Nanobody design against a bacterial Cro/CI family transcriptional regulator

Target, a Cro/CI family transcriptional regulator (possibly one domain of it): MSRAKRAEAKADPADVAIGARIRLFRKARGLSQQALAEVCGVTFQQIQKYERGANRVSGSMMGRIAKAVDRKIAELHGEIAGDPDDQSSLAKLLELAKSQDVQDTLLIMGELSPRDQKVVLAVARTLRDAS

Starting nanobody (VHH): EVQLVESGGGLVQPGGSLRLSCAASGFTISSYNMAWFRQAPGKEREFVAESTFVGFTIYGASVVGRFTMSRDDSKNTVYLQMNSLRAEDTAVYYCAARKSDDDDYYDGYWGQGTLVTVSS

Structure prediction before any mutation:
Amino acid sequence: MSRAKRAEAKADPADVAIGARIRLFRKARGLSQQALAEVCGVTFQQIQKYERGANRVSGSMMGRIAKAVDRKIAELHGEIAGDPDDQSSLAKLLELAKSQDVQDTLLIMGELSPRDQKVVLAVARTLRDAS
Amino acid sequence: EVQLVESGGGLVQPGGSLRLSCAASGFTISSYNMAWFRQAPGKEREFVAESTFVGFTIYGASVVGRFTMSRDDSKNTVYLQMNSLRAEDTAVYYCAARKSDDDDYYDGYWGQGTLVTVSS
């Protein structure tokens, strides 16, 4: 069972996108869901639901989360600094990073040596070309 | 084998200070997110502080301004400096570690804990 499958069935696409950005920005700071929950005054289970798009994030909670992950509220809504046309490559990367598995892959990749990164990339290319 | 060993607990008067240590073996803390949790008898485990491998530090609301978490990569050790201690800080303090791609500490590595007693 995957989070994407459940989110696709009933979740509001806007809430799913916001949740994915919350997780992305949280992980960029290395924060645990427990740490984010503590700062925001909710349970870590509630953070898990926000990140999956299962619960809508209120306006006041959006502010607390944005502060906790050192981002502006607009960035959680998908508004990246600069001209919308000029942000197309970043917007594309953020769209691809909606998948939690993709987010985790980027983090793990960043921890690998350049040699091991090349190995992982070769495997990924093989899987892509075989499909 | 991964191990986390806490030390430095003890009895202290309210207003006092203690410094806890957590020595890690079997992995290098520089690539891990490290945290302190605590549990008082009959209560749920409570988040205290987290030091991420990217250098970000977060504190629980009940300890912010009084506790300072730090890490020393050369000694593979994290610390918790606890100042202005109160009776409600009495608990067993646990060190925990999680990999960068783990969302939480539920399945992370944990130490056995060290007891801190704040008694008037």

The site centres on the target's Gly30-Leu31-Ser32 loop and its flanking helices. Basic Arg23, Arg26 and Lys27 precede the loop, and Gln33, Gln34, Ala35, Glu38 and Val39 follow it. The nanobody's CDR2 covers the loop, its framework meets the following helix, and its CDR3 reaches the basic patch and target Ile108 and Glu111. Residues are numbered sequentially along each chain, without an antibody scheme. All structures and binding effects here come from computation, not measurement.

1. Introduced into the starting binder, Tyr32Phe/Asp102Ser is a predicted improvement for binding. Binder position 32, in CDR1, has no steady target contact with either side chain, and position 102, in CDR3, only grazes target Lys27 before and after. Binder Asp104 gains a hydrogen bond to target Gln48, so the benefit may be indirect. This variant becomes the parent sequence, the best so far and the base for further edits.

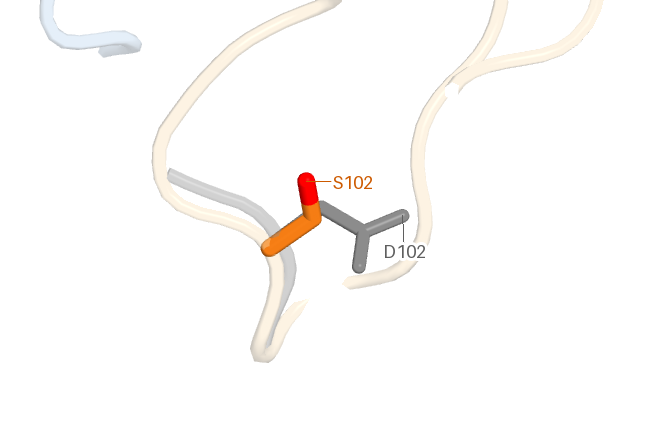
Asp102Ser, with the old side chain gray and the new one orange; target residues, blue in close-ups, are too distant to appear here. Here and below, any dashes link polar atoms that lie close in one sampled model; the text goes by what most predictions agree on, which may be fewer bonds.

2. Introduced into the parent sequence, Arg98His/Ser102Arg produces a predicted loss in binding. In CDR3, His98 still rests against target Ser32 but lacks the arginine's hydrogen bond to the Gly30 backbone, while Arg102 gains a backbone hydrogen bond to target Lys27. Elsewhere, binder Lys99 gains a salt bridge to target Glu111, and binder Thr52 and Asp104 lose hydrogen bonds. These mixed changes offer no clear cause, and both edits are dropped.

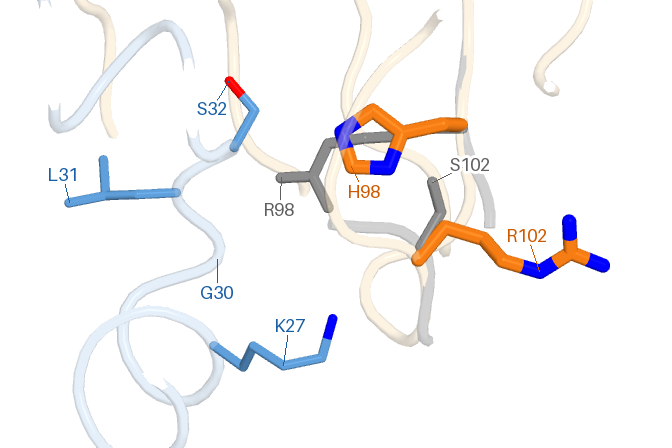
Arg98His/Ser102Arg beside target Lys27, Gly30, Leu31 and Ser32.

3. Predicted binding by the Thr52Tyr/Ser100Arg/Asp101Trp variant falls far behind that of the parent sequence, which is kept. In the parent, binder Thr52 fits against target Gly30 and Leu31, binder Ser100 hydrogen-bonds to Glu111, and binder Asp101 contacts Lys27 and Ile108. The variant cannot be placed reliably on the target. All three replacements are much larger, so crowding is plausible.

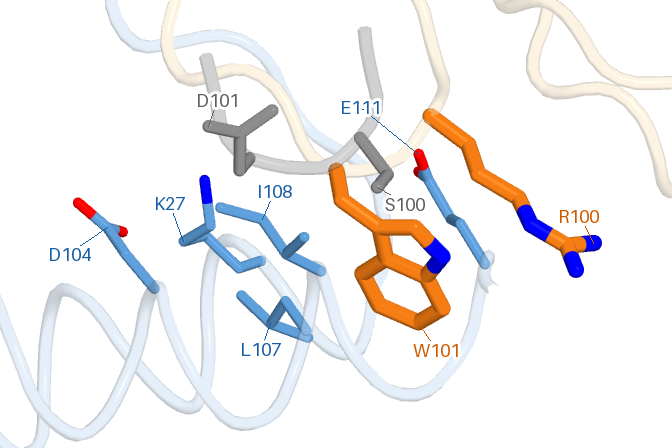
Ser100Arg/Asp101Trp near target Lys27, Ile108 and Glu111.

4. Glu50Phe/Tyr105Leu is a large setback for predicted binding and is discarded. Binder Glu50, in CDR2, hydrogen-bonds to both the backbone and side chain of target Ser32, while binder Tyr105 lies against Ser32 and Gln34. No dependable pose emerges for the variant. A phenyl ring cannot make the carboxylate's hydrogen bonds, which may explain the loss, though the leucine could also contribute.

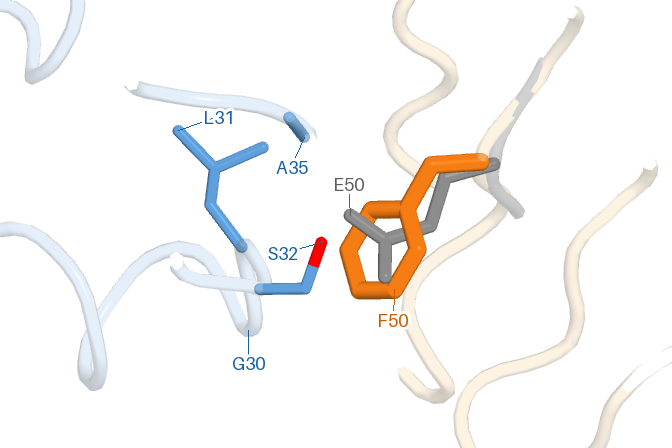
Glu50Phe, overlaid on the parent's pose, with target Gly30, Leu31, Ser32 and Ala35.

5. In the parent sequence, Val54Asp/Phe56Leu/Ile58Met/Asp103Glu produces a large computed loss in binding. The original CDR2 residues form a hydrophobic cover over target Arg29, Leu31 and Val39, and binder Asp103 makes salt bridges to target Arg23, Arg26 and Lys27. Glutamate keeps the charge but may reach too far for this arrangement. With four edits and no trustworthy pose, the cause stays open. The parent is retained.

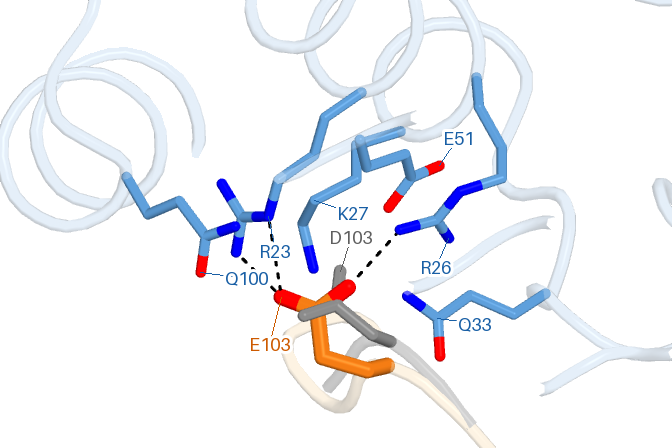
Asp103Glu among target Arg23, Arg26, Lys27, Gln33 and Glu51.

6. Modelled binding by the Phe56Tyr/Asp104Asn/Tyr106Asp variant surpasses that of the parent sequence. Binder Tyr56 keeps the contacts with target Arg29 and Leu31. Binder Asn104 exchanges the aspartate's hydrogen bond to target Gln48 for one to Gln33 and settles against Phe44, while binder position 106 stays marginal. A neutral amide may suit that aromatic neighbour better than a carboxylate, but its effect is not isolated. All three edits carry forward.

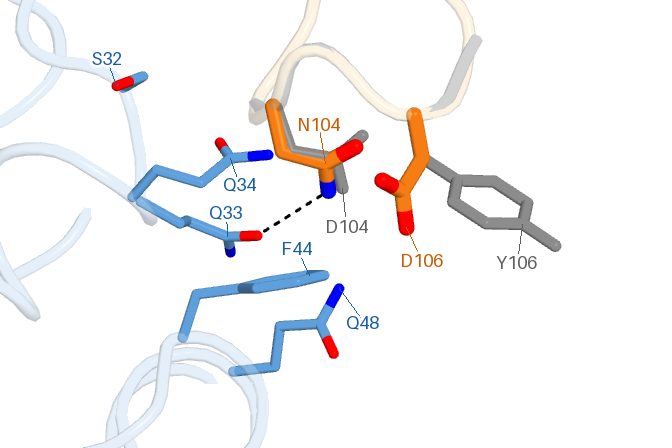
Asp104Asn/Tyr106Asp with target Gln33, Gln34, Phe44 and Gln48.

7. Introduced into this binder, Ser31Asp/Tyr59Phe/Tyr105Arg is a predicted setback for binding. Binder positions 31 and 59 have little target contact either way. Arg105 hydrogen-bonds to target Gln34 and reaches Phe44, but gives up the tyrosine's packing against Ser32 and Gln34. The pose shifts, and binder Glu50 loses its bond to the target Ser32 backbone, suggesting that the ring helps seat the nanobody. The edits are dropped.

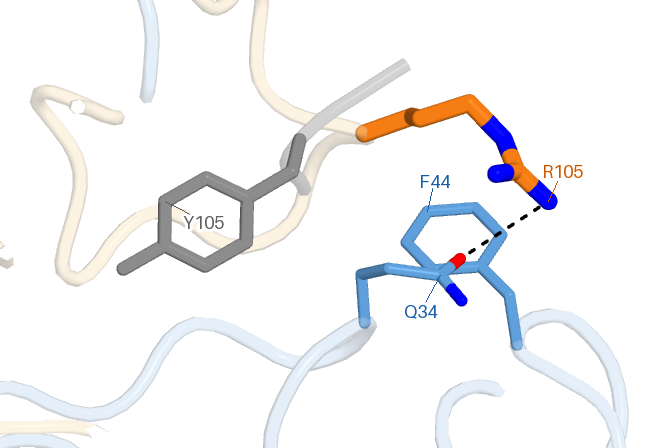
Tyr105Arg near target Gln34 and Phe44, with the parent overlaid on the variant's pose.

8. Ile58Ala/Ser100Tyr/Ser102Phe/Tyr105Asn produces a steep drop in predicted binding, so the parent sequence stands. The edits shrink binder Ile58, which meets target Val39, and remove the Tyr105 ring from target Ser32 and Gln34. They also put large rings where binder serines sit near target Glu111 and Lys27. Lost packing or added bulk could be responsible, but the variant's placement is too uncertain to tell.

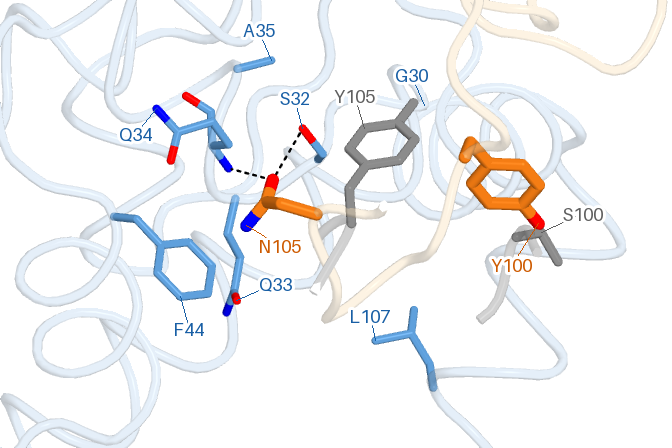
Ser100Tyr/Tyr105Asn with target Ser32, Gln34, Phe44 and Leu107.

9. Binding by the Val54Arg/Tyr56Val/Arg98Leu/Asp101Tyr variant is predicted to exceed that of the parent sequence. Binder Arg54 trades packing against target Arg29 for a hydrogen bond to the Ala28 backbone. Val56 and Leu98 make only glancing contact, and Arg98's bonds to the target loop's backbone disappear. Binder Tyr101 still contacts target Lys27 and Ile108, but the edit removes a negative charge from beside target Asp104. That relief may help, as may new packing of binder Glu50 and Ile58 against target Ala35, though no single edit can be credited. All four carry forward.

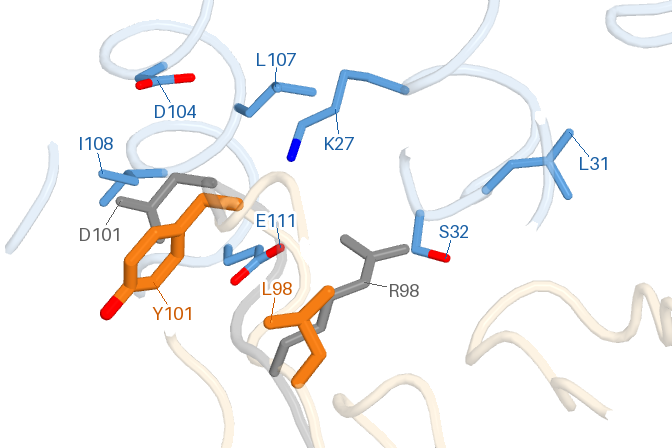
Arg98Leu/Asp101Tyr with target Lys27, Ser32, Asp104 and Ile108.

10. Arg54Thr/Ser100Gly is a roughly neutral change for predicted binding. Binder Thr54 hydrogen-bonds to the backbone of target Arg29 instead of Ala28 and packs against that arginine. Gly100 loses the serine's bonds to target Lys27 and Glu111, while binder Tyr101 moves its packing from Ile108 to Lys27 and Leu107. Gains and losses may cancel, and the parent sequence is unchanged.

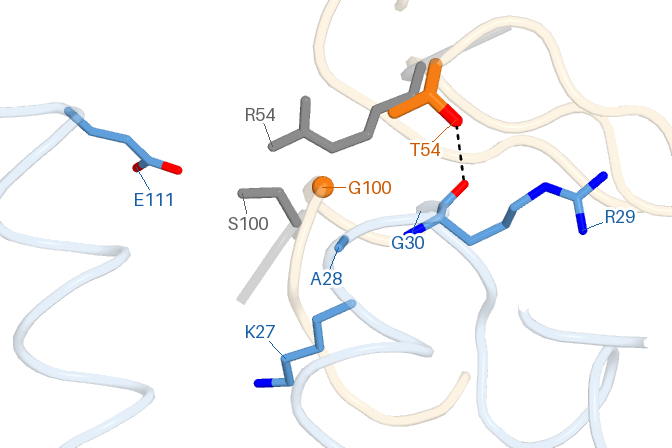
Arg54Thr/Ser100Gly with target Lys27, Ala28, Arg29 and Glu111.

11. Introduced into the parent sequence, Asn104Arg/Tyr105Arg/Asp106Pro produces a large predicted loss in binding and is not kept. This CDR3 stretch normally lies across target Ser32, Gln33, Gln34 and Phe44, but the variant has no reliable pose. Two long positive side chains and a proline's backbone constraint could disturb the loop's shape.

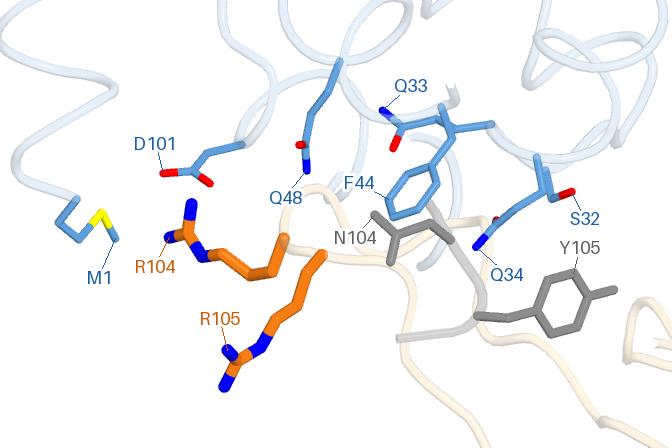
Asn104Arg/Tyr105Arg, overlaid on the parent's pose, near target Ser32, Gln33, Gln34 and Phe44.

12. Computed binding by the Arg54Asn/Ile58Ala/Tyr59Leu variant resembles that of the parent sequence, which stays in place. Binder Asn54 preserves the hydrogen bond to the target Ala28 backbone, and position 59 still only brushes target Glu38. Ala58 gives up most of the isoleucine's contact with target Leu31, Ala35 and Val39, so that packing appears dispensable in this combination.

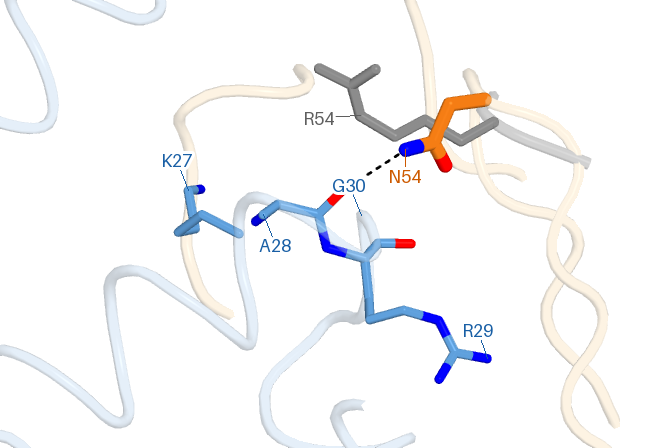
Arg54Asn beside target Lys27, Ala28, Arg29 and Gly30.

13. Thr52Leu/Asn104Met/Asp106Asn is a major setback for modelled binding and is discarded. In the parent sequence, binder Thr52 sits against target Gly30 and Leu31, and binder Asn104 and Asp106 meet Phe44. Leucine may be too bulky so near the target backbone, and methionine lacks the amide suited to bonding with target Gln33. Without a credible pose, neither explanation can be checked.

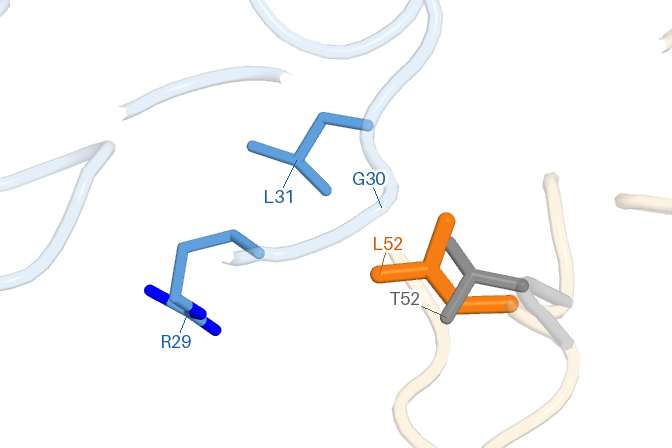
Thr52Leu, overlaid on the parent's pose, beside target Arg29, Gly30 and Leu31.

14. In the parent sequence, Glu50Trp/Arg54Gln/Asn104Thr/Asp106Trp produces a large expected loss in binding. The replaced binder residues contact target Ser32, Ala28, Gln33 and Phe44, respectively, and the variant finds no convincing placement. As in trial 4, an aromatic group replaces the carboxylate that holds Ser32, a plausible shared cause despite the accompanying edits. Nothing carries forward.

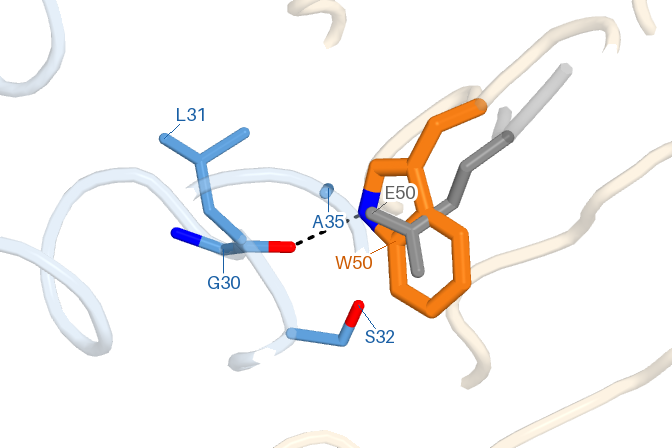
Glu50Trp with target Gly30, Leu31, Ser32 and Ala35.

15. Predicted binding by the Thr52Gly/Ile58Phe/Leu98Tyr/Asp106Asn variant trails that of the parent sequence. Binder Gly52 loses contact with target Leu31 and scarcely reaches Gly30, while Phe58 leaves target Ala35 and Val39 for Arg29. Binder Tyr98 and Asn106 add hydrogen bonds to the target Ser32 backbone and Gln34, respectively. These apparently fail to offset a poorer CDR2 fit, and the edits are dropped.

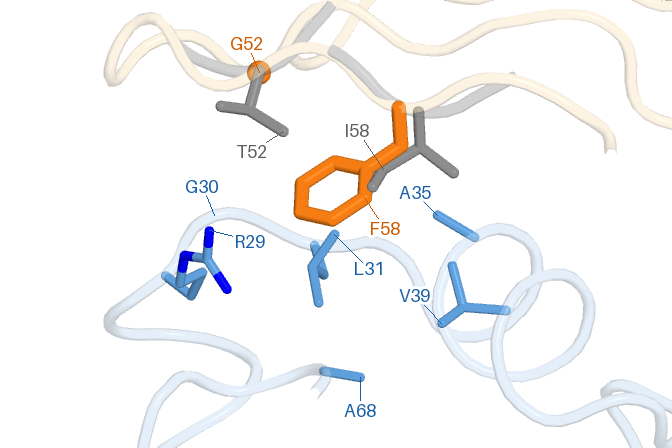
Thr52Gly/Ile58Phe with target Arg29, Gly30, Leu31, Ala35 and Val39.

16. Introduced into this binder, Asn33Asp/Thr52Ile/Arg54Phe is a severe predicted setback for binding, leaving the parent sequence as it is. Binder Asn33, in CDR1, and Arg54 hydrogen-bond to the backbone of target Gly30 and Ala28, respectively, and their replacements lack side-chain donors. Isoleucine also adds bulk where Thr52 meets the target loop. Either could matter, but there is no reliable pose to inspect.

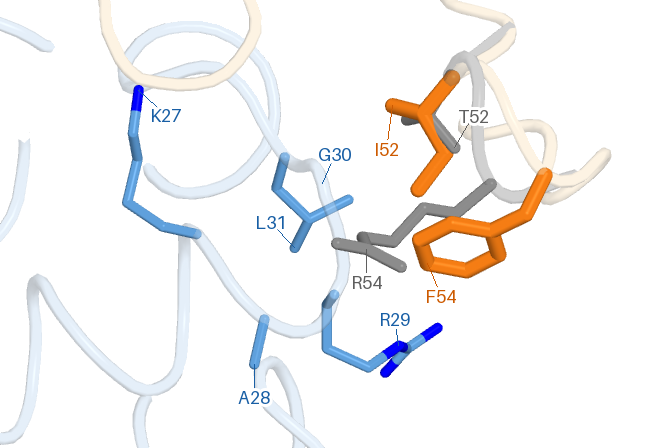
Thr52Ile/Arg54Phe, overlaid on the parent's pose, along target Lys27 to Leu31.

17. Phe53Ile/Val56Thr produces essentially no net change in predicted binding. Binder position 53 loses a faint contact with target Gly30, and Thr56 skims target Arg29 where valine skims both Arg29 and Leu31. Such peripheral CDR2 side chains probably contribute little. The parent sequence is retained.

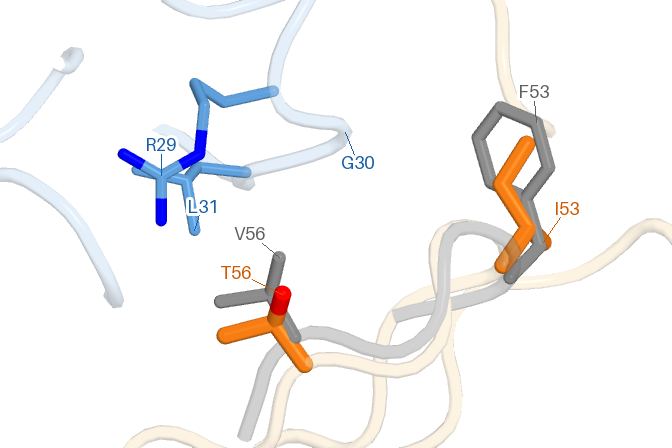
Phe53Ile/Val56Thr near target Arg29, Gly30 and Leu31.

18. Modelled binding by the Asn33Lys/Thr52Ala/Asp103Thr/Asp106Glu variant falls short of that of the parent sequence. Binder Thr103 keeps the backbone hydrogen bond with target Gln33 but loses the salt bridges to Arg23, Arg26 and Lys27, a likely cost. Binder Lys33 lies along the target loop without the asparagine's bond to Gly30, Ala52 loses target Leu31, and Glu106 still meets target Phe44. The edits are not kept.

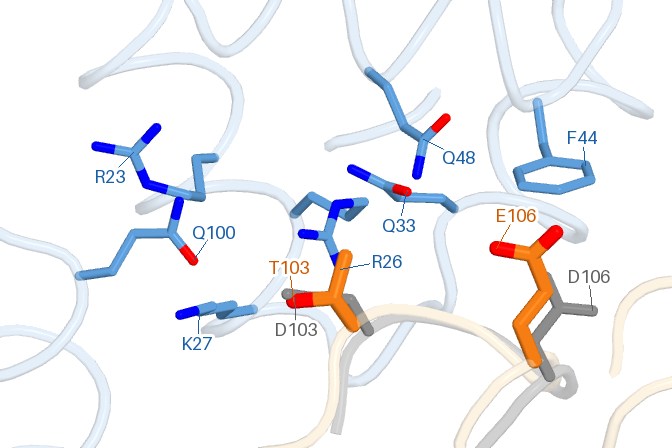
Asp103Thr/Asp106Glu with target Arg23, Arg26, Lys27, Gln33 and Phe44.

The best design overall comes from trial 9: EVQLVESGGGLVQPGGSLRLSCAASGFTISSFNMAWFRQAPGKEREFVAESTFRGVTIYGASVVGRFTMSRDDSKNTVYLQMNSLRAEDTAVYYCAALKSYSDNYDDGYWGQGTLVTVSS

It carries Tyr32Phe/Val54Arg/Phe56Val/Arg98Leu/Asp101Tyr/Asp102Ser/Asp104Asn/Tyr106Asp and is predicted to bind far better than the starting nanobody, with moderate confidence in the modelled interface.

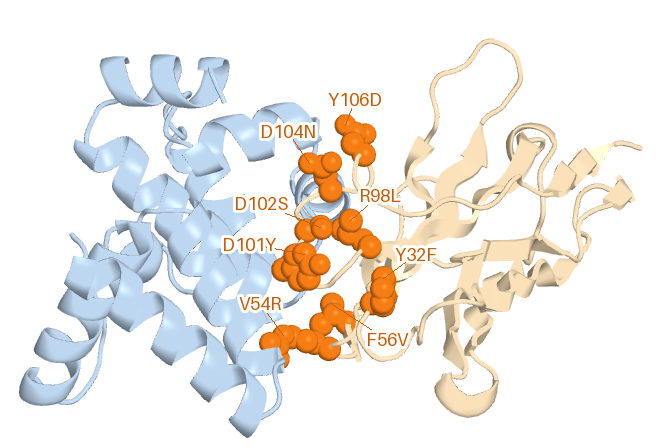
The final complex, with the target pale blue, the binder pale orange and side chains that differ from the start as orange spheres.

The predictions favor a binder that holds the target loop and neighbouring basic patch through four residues present from the start. Glu50 supplies a carboxylate for target Ser32, Thr52 a compact side chain against Gly30 and Leu31, Asp103 a short acid for Arg23, Arg26 and Lys27, and Tyr105 a ring across Ser32 and Gln34. Every variant altering one of these fares worse, though always alongside other edits, so their individual roles are inferred.

Around that core, the favored combinations place binder Asn104, a neutral amide, by target Gln33 and Phe44, and uncharged Tyr101 by target Ile108. Binder positions 54 and 56 accept varied side chains. The predictions argue against aromatics at binder position 50, larger or smaller side chains at 52, lengthening or neutralizing the acid at 103, and removing the ring at 105.